# Stepwise changes to a nanobody against a clostridial MmcQ/YjbR protein

The target is an MmcQ/YjbR family DNA-binding protein from Clostridia, and the binder is a 115-residue nanobody.

Target sequence: MTVDEIKKYCIDKPMTTEEYPFGDIPICYKLNGKIFAQLYPKSDRYMITLKCSPQEGEFYRTAFPSIVVRGYHCPPVQQPYWNTVYLDNFPDNELKVMIDMAYDLVFKSFSKKVQEKLLKTIGNI

Starting nanobody: QLQLVESGGGLVQAGGSMRLSCAASRNIRNYLMGWHRQAPGKQRELVAKIFLSAALYADSVKGRFTISRDNTKNTVYLQMNSLKVEDTAVYYCAAKRNSDKEAYWGQGTQVTVSS

The predicted pose of the binder on its target:
């Protein structure tokens, strides 16, 4: 996927904001204040860091060795919950699945009441 | 371009049950999906909407209707139980993403509840 395609895929998700908390990079995609994706769009470091479950993270690192790695700049306590994907020649369909799972994990991390409030706010008419 | 096709409508007696289906032409994972209805002489109203595991219902249908989705079939369902004559309407499926200016709509399916 191109940089613009990845940005569009992330921003198309409901209630997603694109933010630049550290200047130009990484580009952060948030849901209700929580990051699900961190995009490094430049060709010398073309990668994305994605929220994951520990089980999902291990699966992808095993399936795509040296391409999917532990989260870039993650403290040890956070490493099970983040993967970094090197985007050069990474399959589009797999990347979409990983972005989808990242977003879903963040949404499900909110209480049921918060999820209902968010749903009430979006896509209304 | 997303296409939505409703099915499962028809005639049912009051107190009965019916399940509506909405088949989408592509993956609906990133879409807020919903059911609306329009009774004769009335404005179209929200019935239910779903995103991921979260659902919201109109007060008039809470406890009687259940919205669900099957992402492997790109299909959304509306299970309607304890139907009332006032549930008589054309039921429309709708879908919208964050970046969409307007929602996508199906053509509708008629539900008629006889007393």
């Amino acid at each position: 996927m191109t940089v613009d395609e990845i940005k569009k895929y992330c921003i198309d998700k409901p209630m997603t904001t694109e933010e630049y908390p550290f200047g130009d990079i990484p580009i952060c995609y948030k849901l209700n204040g929580k990051i699900f994706a961190q995009l490094y769009p430049k060709s010398d470091r073309y990668m994305i860091t994605l929220k994951c479950s520990p089980q999902e993270g291990e699966f992808y690192r095993t399936a795509f060795p040296s391409i999917v790695v532990r989260g870039y700049h993650c403290p040890p306590v956070q490493q099970p919950y983040w993967n970094t994907v090197y985007l050069d020649n990474f399959p589009d369909n797999e990347l979409k699945v990983m972005i989808d799972m990242a977003y879903d994990l963040v949404f499900k991390s909110f209480s049921k009441k918060v999820q209902e409030k968010l749903l009430k706010t979006i896509g209304n008419i | 371009q997303l296409q939505l096709v409703e099915s499962g409508g028809g005639l049912v007696q009051a107190g009965g049950s019916m399940r509506l289906s909405c088949a989408a032409s592509r993956n609906i994972r990133n879409y807020l999906m919903g059911w609306h209805r329009q009774a004769p002489g009335k404005q179209r109203e929200l019935v239910a909407k779903i995103f991921l595991s979260a659902a919201l219902y109109a007060d008039s249908v809470k406890g009687r209707f259940t919205i669900s989705r099957d992402n492997t079939k790109n299909t959304v369902y509306l299970q309607m139980n304890s139907l009332k004559v006032e549930d008589t309407a054309v039921y429309y499926c709708a879908a919208k993403r964050n970046s969409d200016k307007e929602a996508y709509w199906g053509q509708g399916t008629q539900v008629t509840v006889s007393s």

The site spans target D12 to M15, a helical face bearing D100, Y103, D104, F107 and K108, and the C-terminal stretch from Q115 to I125. Numbering is sequential along each chain, not an antibody scheme, and residues are the binder's unless marked as the target's.

All structures and outcomes here come from prediction, not from measurement. Each step alters the incumbent, the best design so far.

## Step 1: L52V+N98Y

L52 in CDR2 rests on target D104 and F107, while N98 in CDR3 hydrogen-bonds to the backbone of target I11 and D12. The pair is predicted to stabilize the complex and is carried forward. V52 adds target K108, Y98 keeps only target P14, and H36 and K49 gain contacts with target I125. A better hold on the C-terminus may outweigh the lost hydrogen bonds.

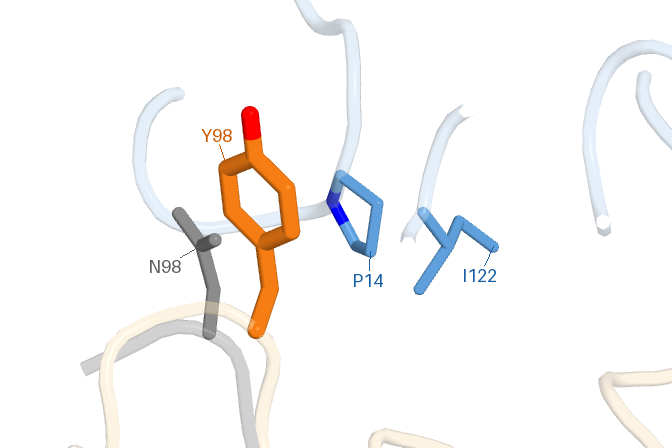
N98Y near target P14 and I122, with the old binder overlaid on the new pose, the old side chain gray, the new orange and target residues blue. Each close-up shows one of several predicted models, with close polar atoms joined by dashes; only those that persist from model to model count as bonds in the text.

## Step 2: R29H+S53T+Y98T

R29 in CDR1 forms a salt bridge with target D104, S53 meets target K108 and Q115, and Y98 lies against target P14. Predicted affinity rises, making this the incumbent. H29 hydrogen-bonds to target K13, D104 and the D100 backbone, and contacts Y103 there too. T53 retains the serine's partners, while T98 only grazes target I122. Histidine's polar network is a plausible cause, though its effect is not isolated.

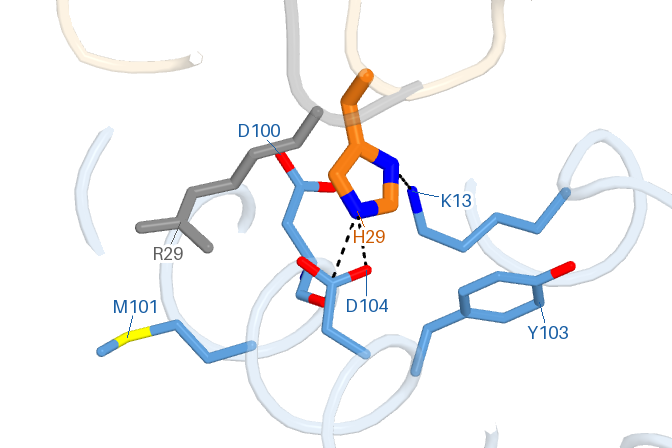
R29H among target K13, D100, Y103 and D104.

## Step 3: A55T+T98Y

A55 and T98 make only glancing contact, with target L119 and I122 respectively. The modelled interface deteriorates, so the incumbent stays. Y98 covers target P14, M15 and I122, but T55 gains nothing and its neighbor L56 leaves target E116, L119 and K120. That loss may cost more than the tyrosine contributes.

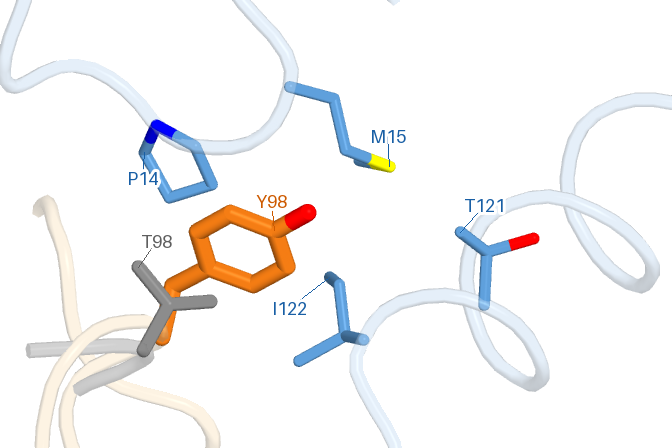
T98Y beside target P14, M15 and I122.

## Step 4: H29G+A95F

H29 links target K13, D100 and D104, while A95 in CDR3 brushes target I125. The predicted effect is negative, and the pair is dropped. G29 hardly reaches target D100, and F95 engages no more than alanine did. N30 picks up target D100 and Y103, apparently too little to replace the histidine's hydrogen bonds.

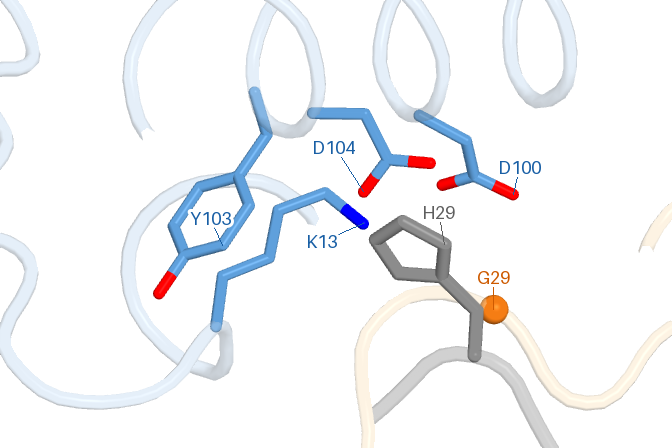
H29G with target K13, D100, Y103 and D104.

## Step 5: N30E+K49S+F51S

N30 in CDR1 hydrogen-bonds to target K13. In CDR2, K49 holds target L119, G123 and I125, and F51 sits among target P14, Y103, F107 and I122. Predicted affinity falls sharply, and the incumbent stands. The variant cannot be placed reliably on the target, perhaps because two small serines remove much of the central nonpolar surface.

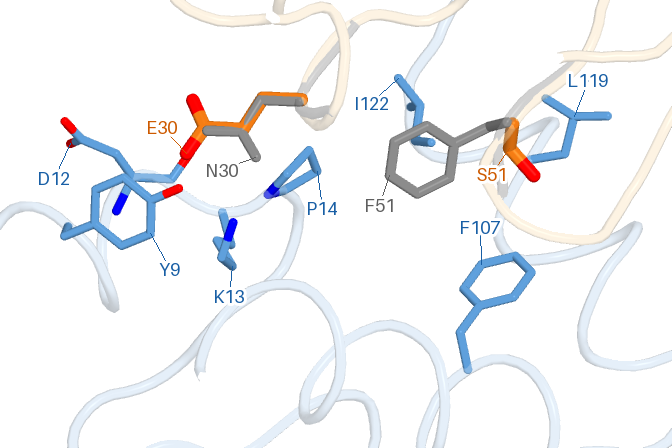
F51S and N30E, overlaid on the earlier design's pose, near target K13, P14, F107 and I122.

## Step 6: G34V+F51V+A55W

G34 and A55 skim target I125 and L119 respectively, while F51 occupies the hydrophobic center of the site. The changes are predicted to destabilize the complex strongly and are discarded. V34 meets target I125 and W55 stays peripheral. V51 gains target L119 but loses target Y103, and H36 loses its hydrogen bond to target I125. Valine may be too small to stand in for the ring.

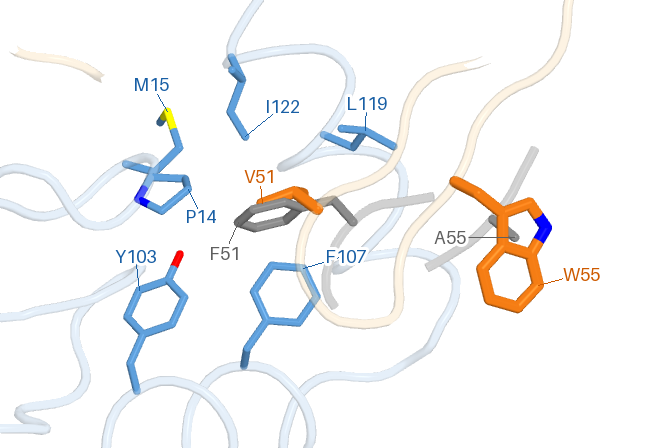
F51V and A55W with target P14, Y103, F107, L119 and I122.

## Step 7: H29K+L32Y+T53M

H29 hydrogen-bonds to target K13 and D104, L32 in CDR1 contacts target I122 and I125, and T53 hydrogen-bonds to target Q115. The set is expected to reduce affinity greatly and is not kept. No dependable binding geometry emerges. Lysine could repel target K13, and tyrosine could crowd the target's C-terminus.

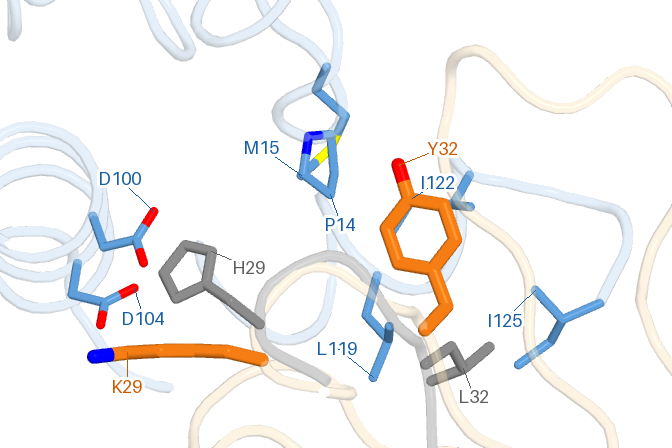
L32Y and H29K with target D100, D104, I122 and I125.

## Step 8: A54Y+A94E+A95M

A54 in CDR2 nestles against target F107, Q115 and L119. A94 touches target I125, which A95 only approaches. The predicted effect is strongly negative, leaving the incumbent in place. The binder's position is too uncertain to assign contacts, but tyrosine may not fit the alanine's space, and glutamate is a poor partner for an isoleucine that ends the chain.

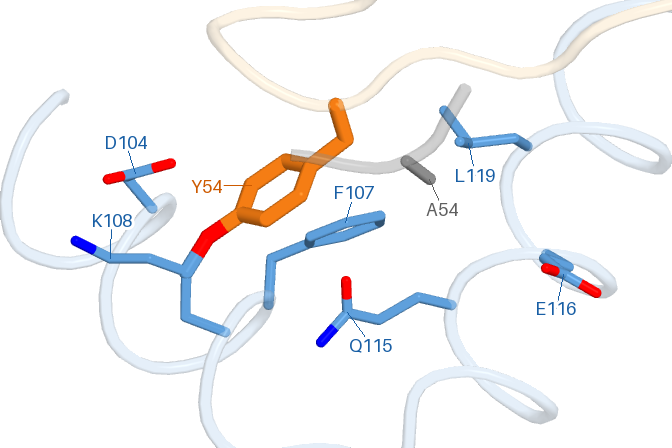
A54Y near target F107, Q115 and L119.

## Step 9: A54V+L56Q+A94I

A54 faces target F107, Q115 and L119, L56 lies along target E116, L119 and K120, and A94 meets target I125. The modelled interface deteriorates markedly, and nothing is retained. V54 adds target E116, but Q56 keeps only target L119. I94 still contacts target I125, while H36 no longer packs there. Losing leucine's nonpolar surface or crowding the terminus could each be responsible.

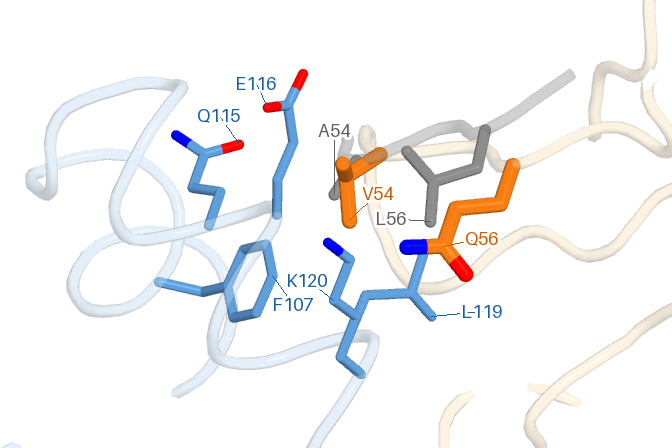
A54V and L56Q beside target F107, Q115, E116, L119 and K120.

## Step 10: V52L+A94L

V52 contacts target D104 and F107, and A94 contacts target I125. Predicted affinity falls steeply, so both changes are dropped. L52 reaches target Y103 and L94 stays on target I125, but H29 loses target K13 and Y103. The added bulk at either position may push CDR1 out of place.

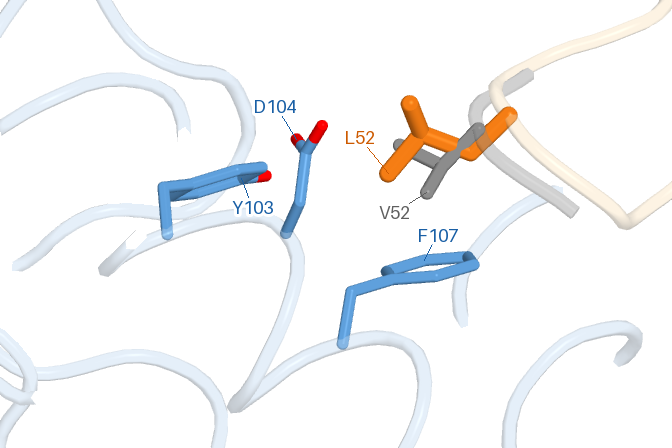
V52L against target Y103, D104 and F107.

## Step 11: L32V+T98Y+S99K

L32 rests on target I122 and I125, T98 grazes target I122, and S99 has no lasting partner. The combination is expected to enhance affinity and becomes the incumbent. V32 contacts target L119, I122, G123 and I125, Y98 covers target P14, M15 and I122, and K99 remains free. The shorter valine may let the target's tail settle closer. Unlike in step 3, Y98 arrives without L56 losing its hold, which may explain the different result.

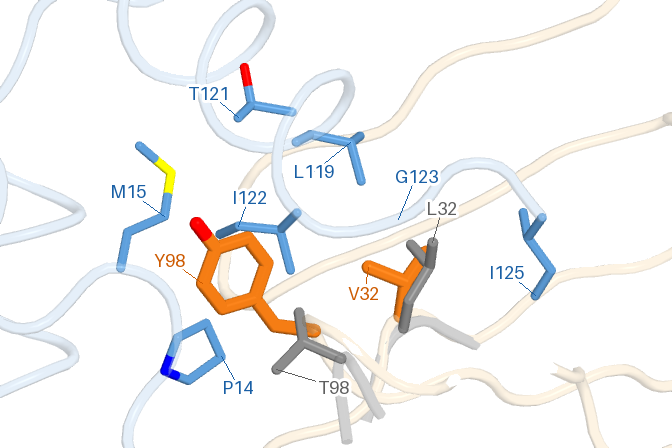
L32V and T98Y with target P14, M15, L119, I122 and I125.

## Step 12: V52Y+T53S

V52 sits on target D104 and F107, and T53 engages target K108 and Q115. The pair is predicted to destabilize the complex severely and is set aside. Y52 adds target Y103, S53 nearly loses both partners, and H29 separates from target K13. As in step 10, a larger residue 52 accompanies a disturbed H29, suggesting competition for space.

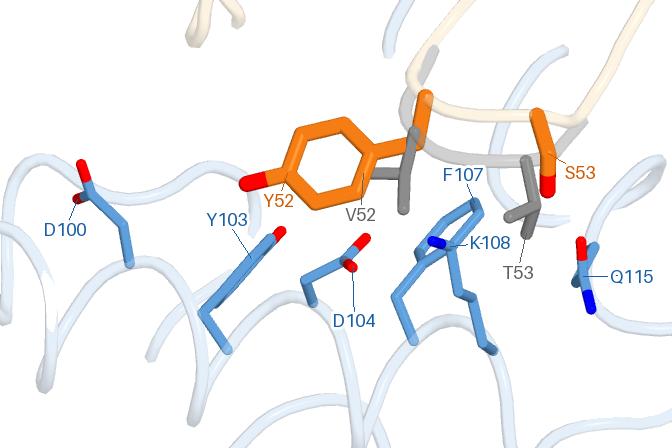
V52Y and T53S near target Y103, D104, F107, K108 and Q115.

## Step 13: N30Q+T53L+L56D

N30 and T53 hydrogen-bond to target K13 and Q115 respectively, and L56 spans target E116, L119 and K120. The modelled interface deteriorates greatly, and the incumbent remains. Both hydrogen bonds vanish: Q30 only brushes the target and L53 keeps just target K108. D56 scarcely reaches target L119. The losses probably add up across the three positions.

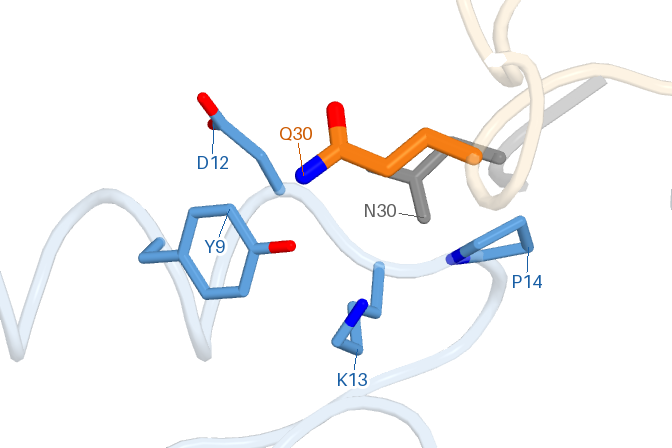
N30Q beside target Y9, D12, K13 and P14.

## Step 14: F51M+Y98F

F51 and Y98 share target P14 and I122, with F51 also meeting target Y103 and F107, and Y98 target M15. The predicted effect is large and negative, so neither change is kept. The model finds no trustworthy arrangement of the complex. Flexible methionine may be a poor substitute for a flat ring, although loss of the tyrosine hydroxyl could also matter.

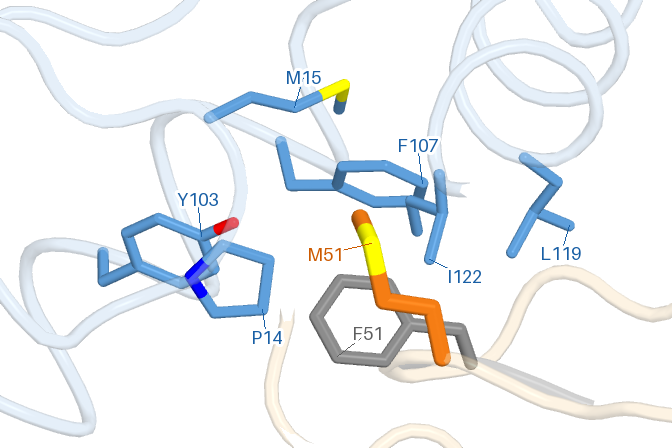
F51M among target P14, Y103, F107 and I122.

## Step 15: F51A+A55R

F51 bridges target P14, Y103, F107 and I122, whereas A55 skirts target E116 and L119. The pair is expected to reduce affinity sharply and is discarded. Again the binding mode is unresolved. Alanine would leave a hydrophobic gap, consistent with the other F51 replacements, though none is tested alone.

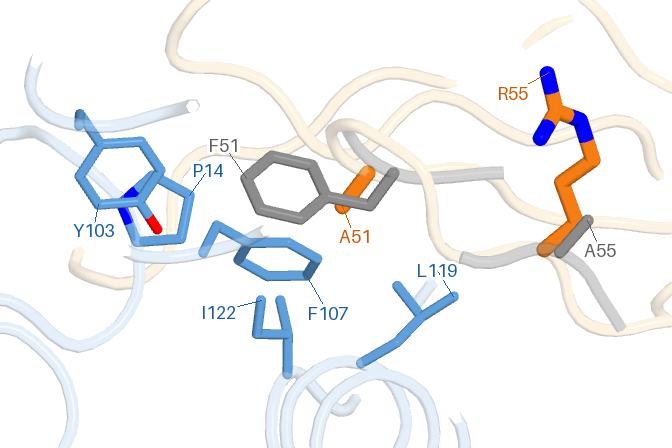
F51A and A55R with target P14, Y103, F107, L119 and I122.

## Step 16: H29R+T53S+Y98N

These changes restore three starting residues. H29 hydrogen-bonds to target K13 and D104, T53 meets target K108 and Q115, and Y98 covers target P14, M15 and I122. Predicted affinity falls, and the incumbent holds. R29 forms salt bridges with target D100 and D104, as does K99 with target D12, and S53 keeps its contacts. However, R29 misses target K13, N98 retains only target P14, and K99 nears the like-charged target K8. The salt bridges seem not to repay these costs.

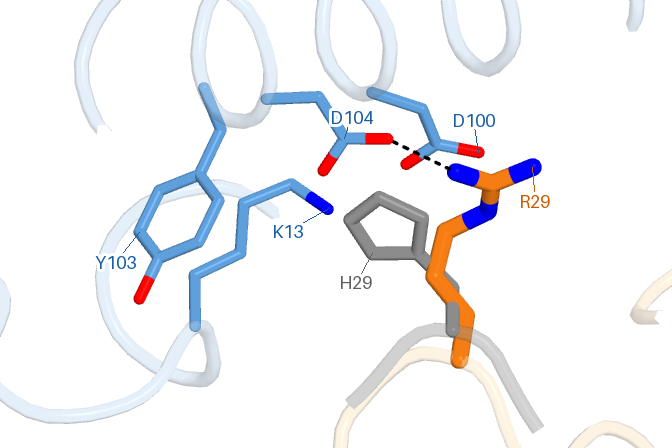
H29R with target K13, D100, Y103 and D104.

## Step 17: T53P+L56E

T53 hydrogen-bonds to target Q115, and L56 lies across target E116, L119 and K120. The changes are predicted to destabilize the complex substantially and are not adopted. P53 touches target F107 and K108 but lacks the hydrogen bond. E56 trades its packing for a salt bridge with target K120, and V32 loses target L119 and G123. Charge pairing appears a poor exchange for leucine's surface, and proline may also distort CDR2.

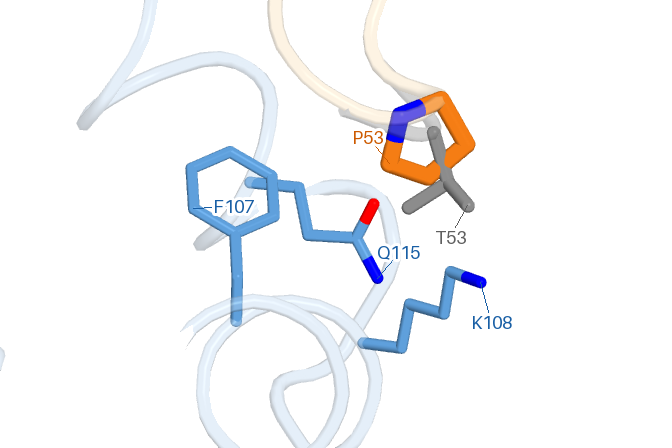
T53P near target F107, K108 and Q115.

## Step 18: I50L+T53D+A54T

I50 in CDR2 brushes target L119, T53 engages target K108 and Q115, and A54 faces target F107, Q115 and L119. Predicted affinity is essentially unchanged, so the incumbent is retained. L50 remains marginal, and D53 keeps target K108 but loses the hydrogen bond to target Q115. T54 now supplies one, which may compensate.

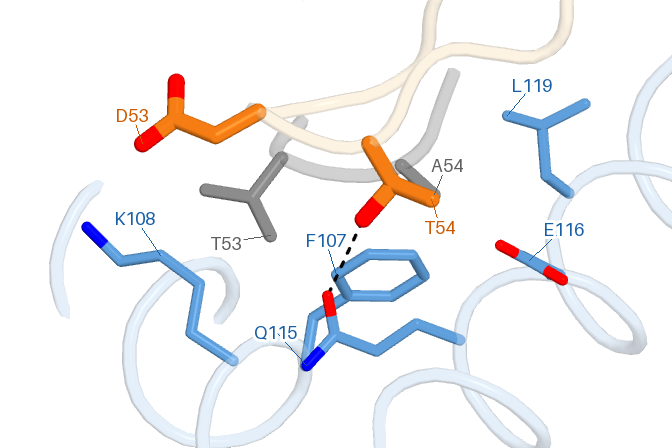
A54T and T53D beside target F107, K108, Q115, E116 and L119.

## The final design

The best design overall comes from step 11 and differs from the start by R29H+L32V+L52V+S53T+N98Y+S99K. Its predicted affinity is far higher than the starting nanobody's, and its interface is modelled with confidence.

Final sequence: QLQLVESGGGLVQAGGSMRLSCAASRNIHNYVMGWHRQAPGKQRELVAKIFVTAALYADSVKGRFTISRDNTKNTVYLQMNSLKVEDTAVYYCAAKRYKDKEAYWGQGTQVTVSS

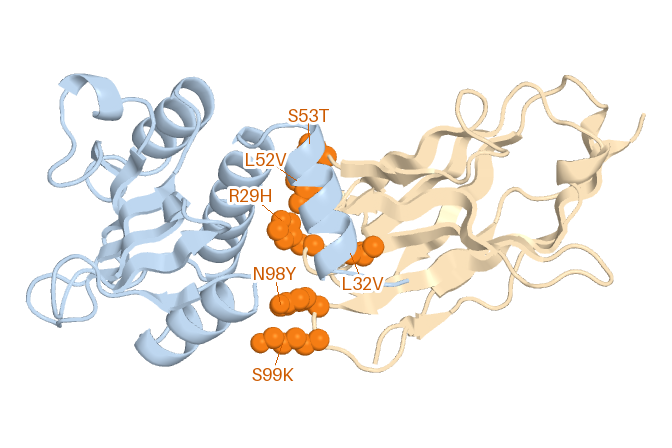
The final complex, with the target pale blue, the binder pale orange and side chains that differ from the start as orange spheres.

## What this target wants from a binder

Because every step combines changes, preferences at single positions are inferences. The predictions favor an aromatic center, with F51 among target P14, Y103, F107 and I122, and Y98 alongside on target P14, M15 and I122. They favor compact V32 and A94 at the target's tail, where H36, K49 and K96 also surround target I125, and a nonpolar L56 against target E116, L119 and K120.

At the polar edges, the models prefer hydrogen bonding: H29 to target K13 and D104, N30 to target K13, and a hydroxyl at position 53, or perhaps 54, to target Q115. A small V52 covers target F107 while apparently leaving room for H29.

The predictions disfavor replacing F51 or H29, enlarging residues 52, 55 or 94, and making residue 56 polar or charged. Extra bulk or a new salt bridge offers little predicted benefit when existing contacts are displaced.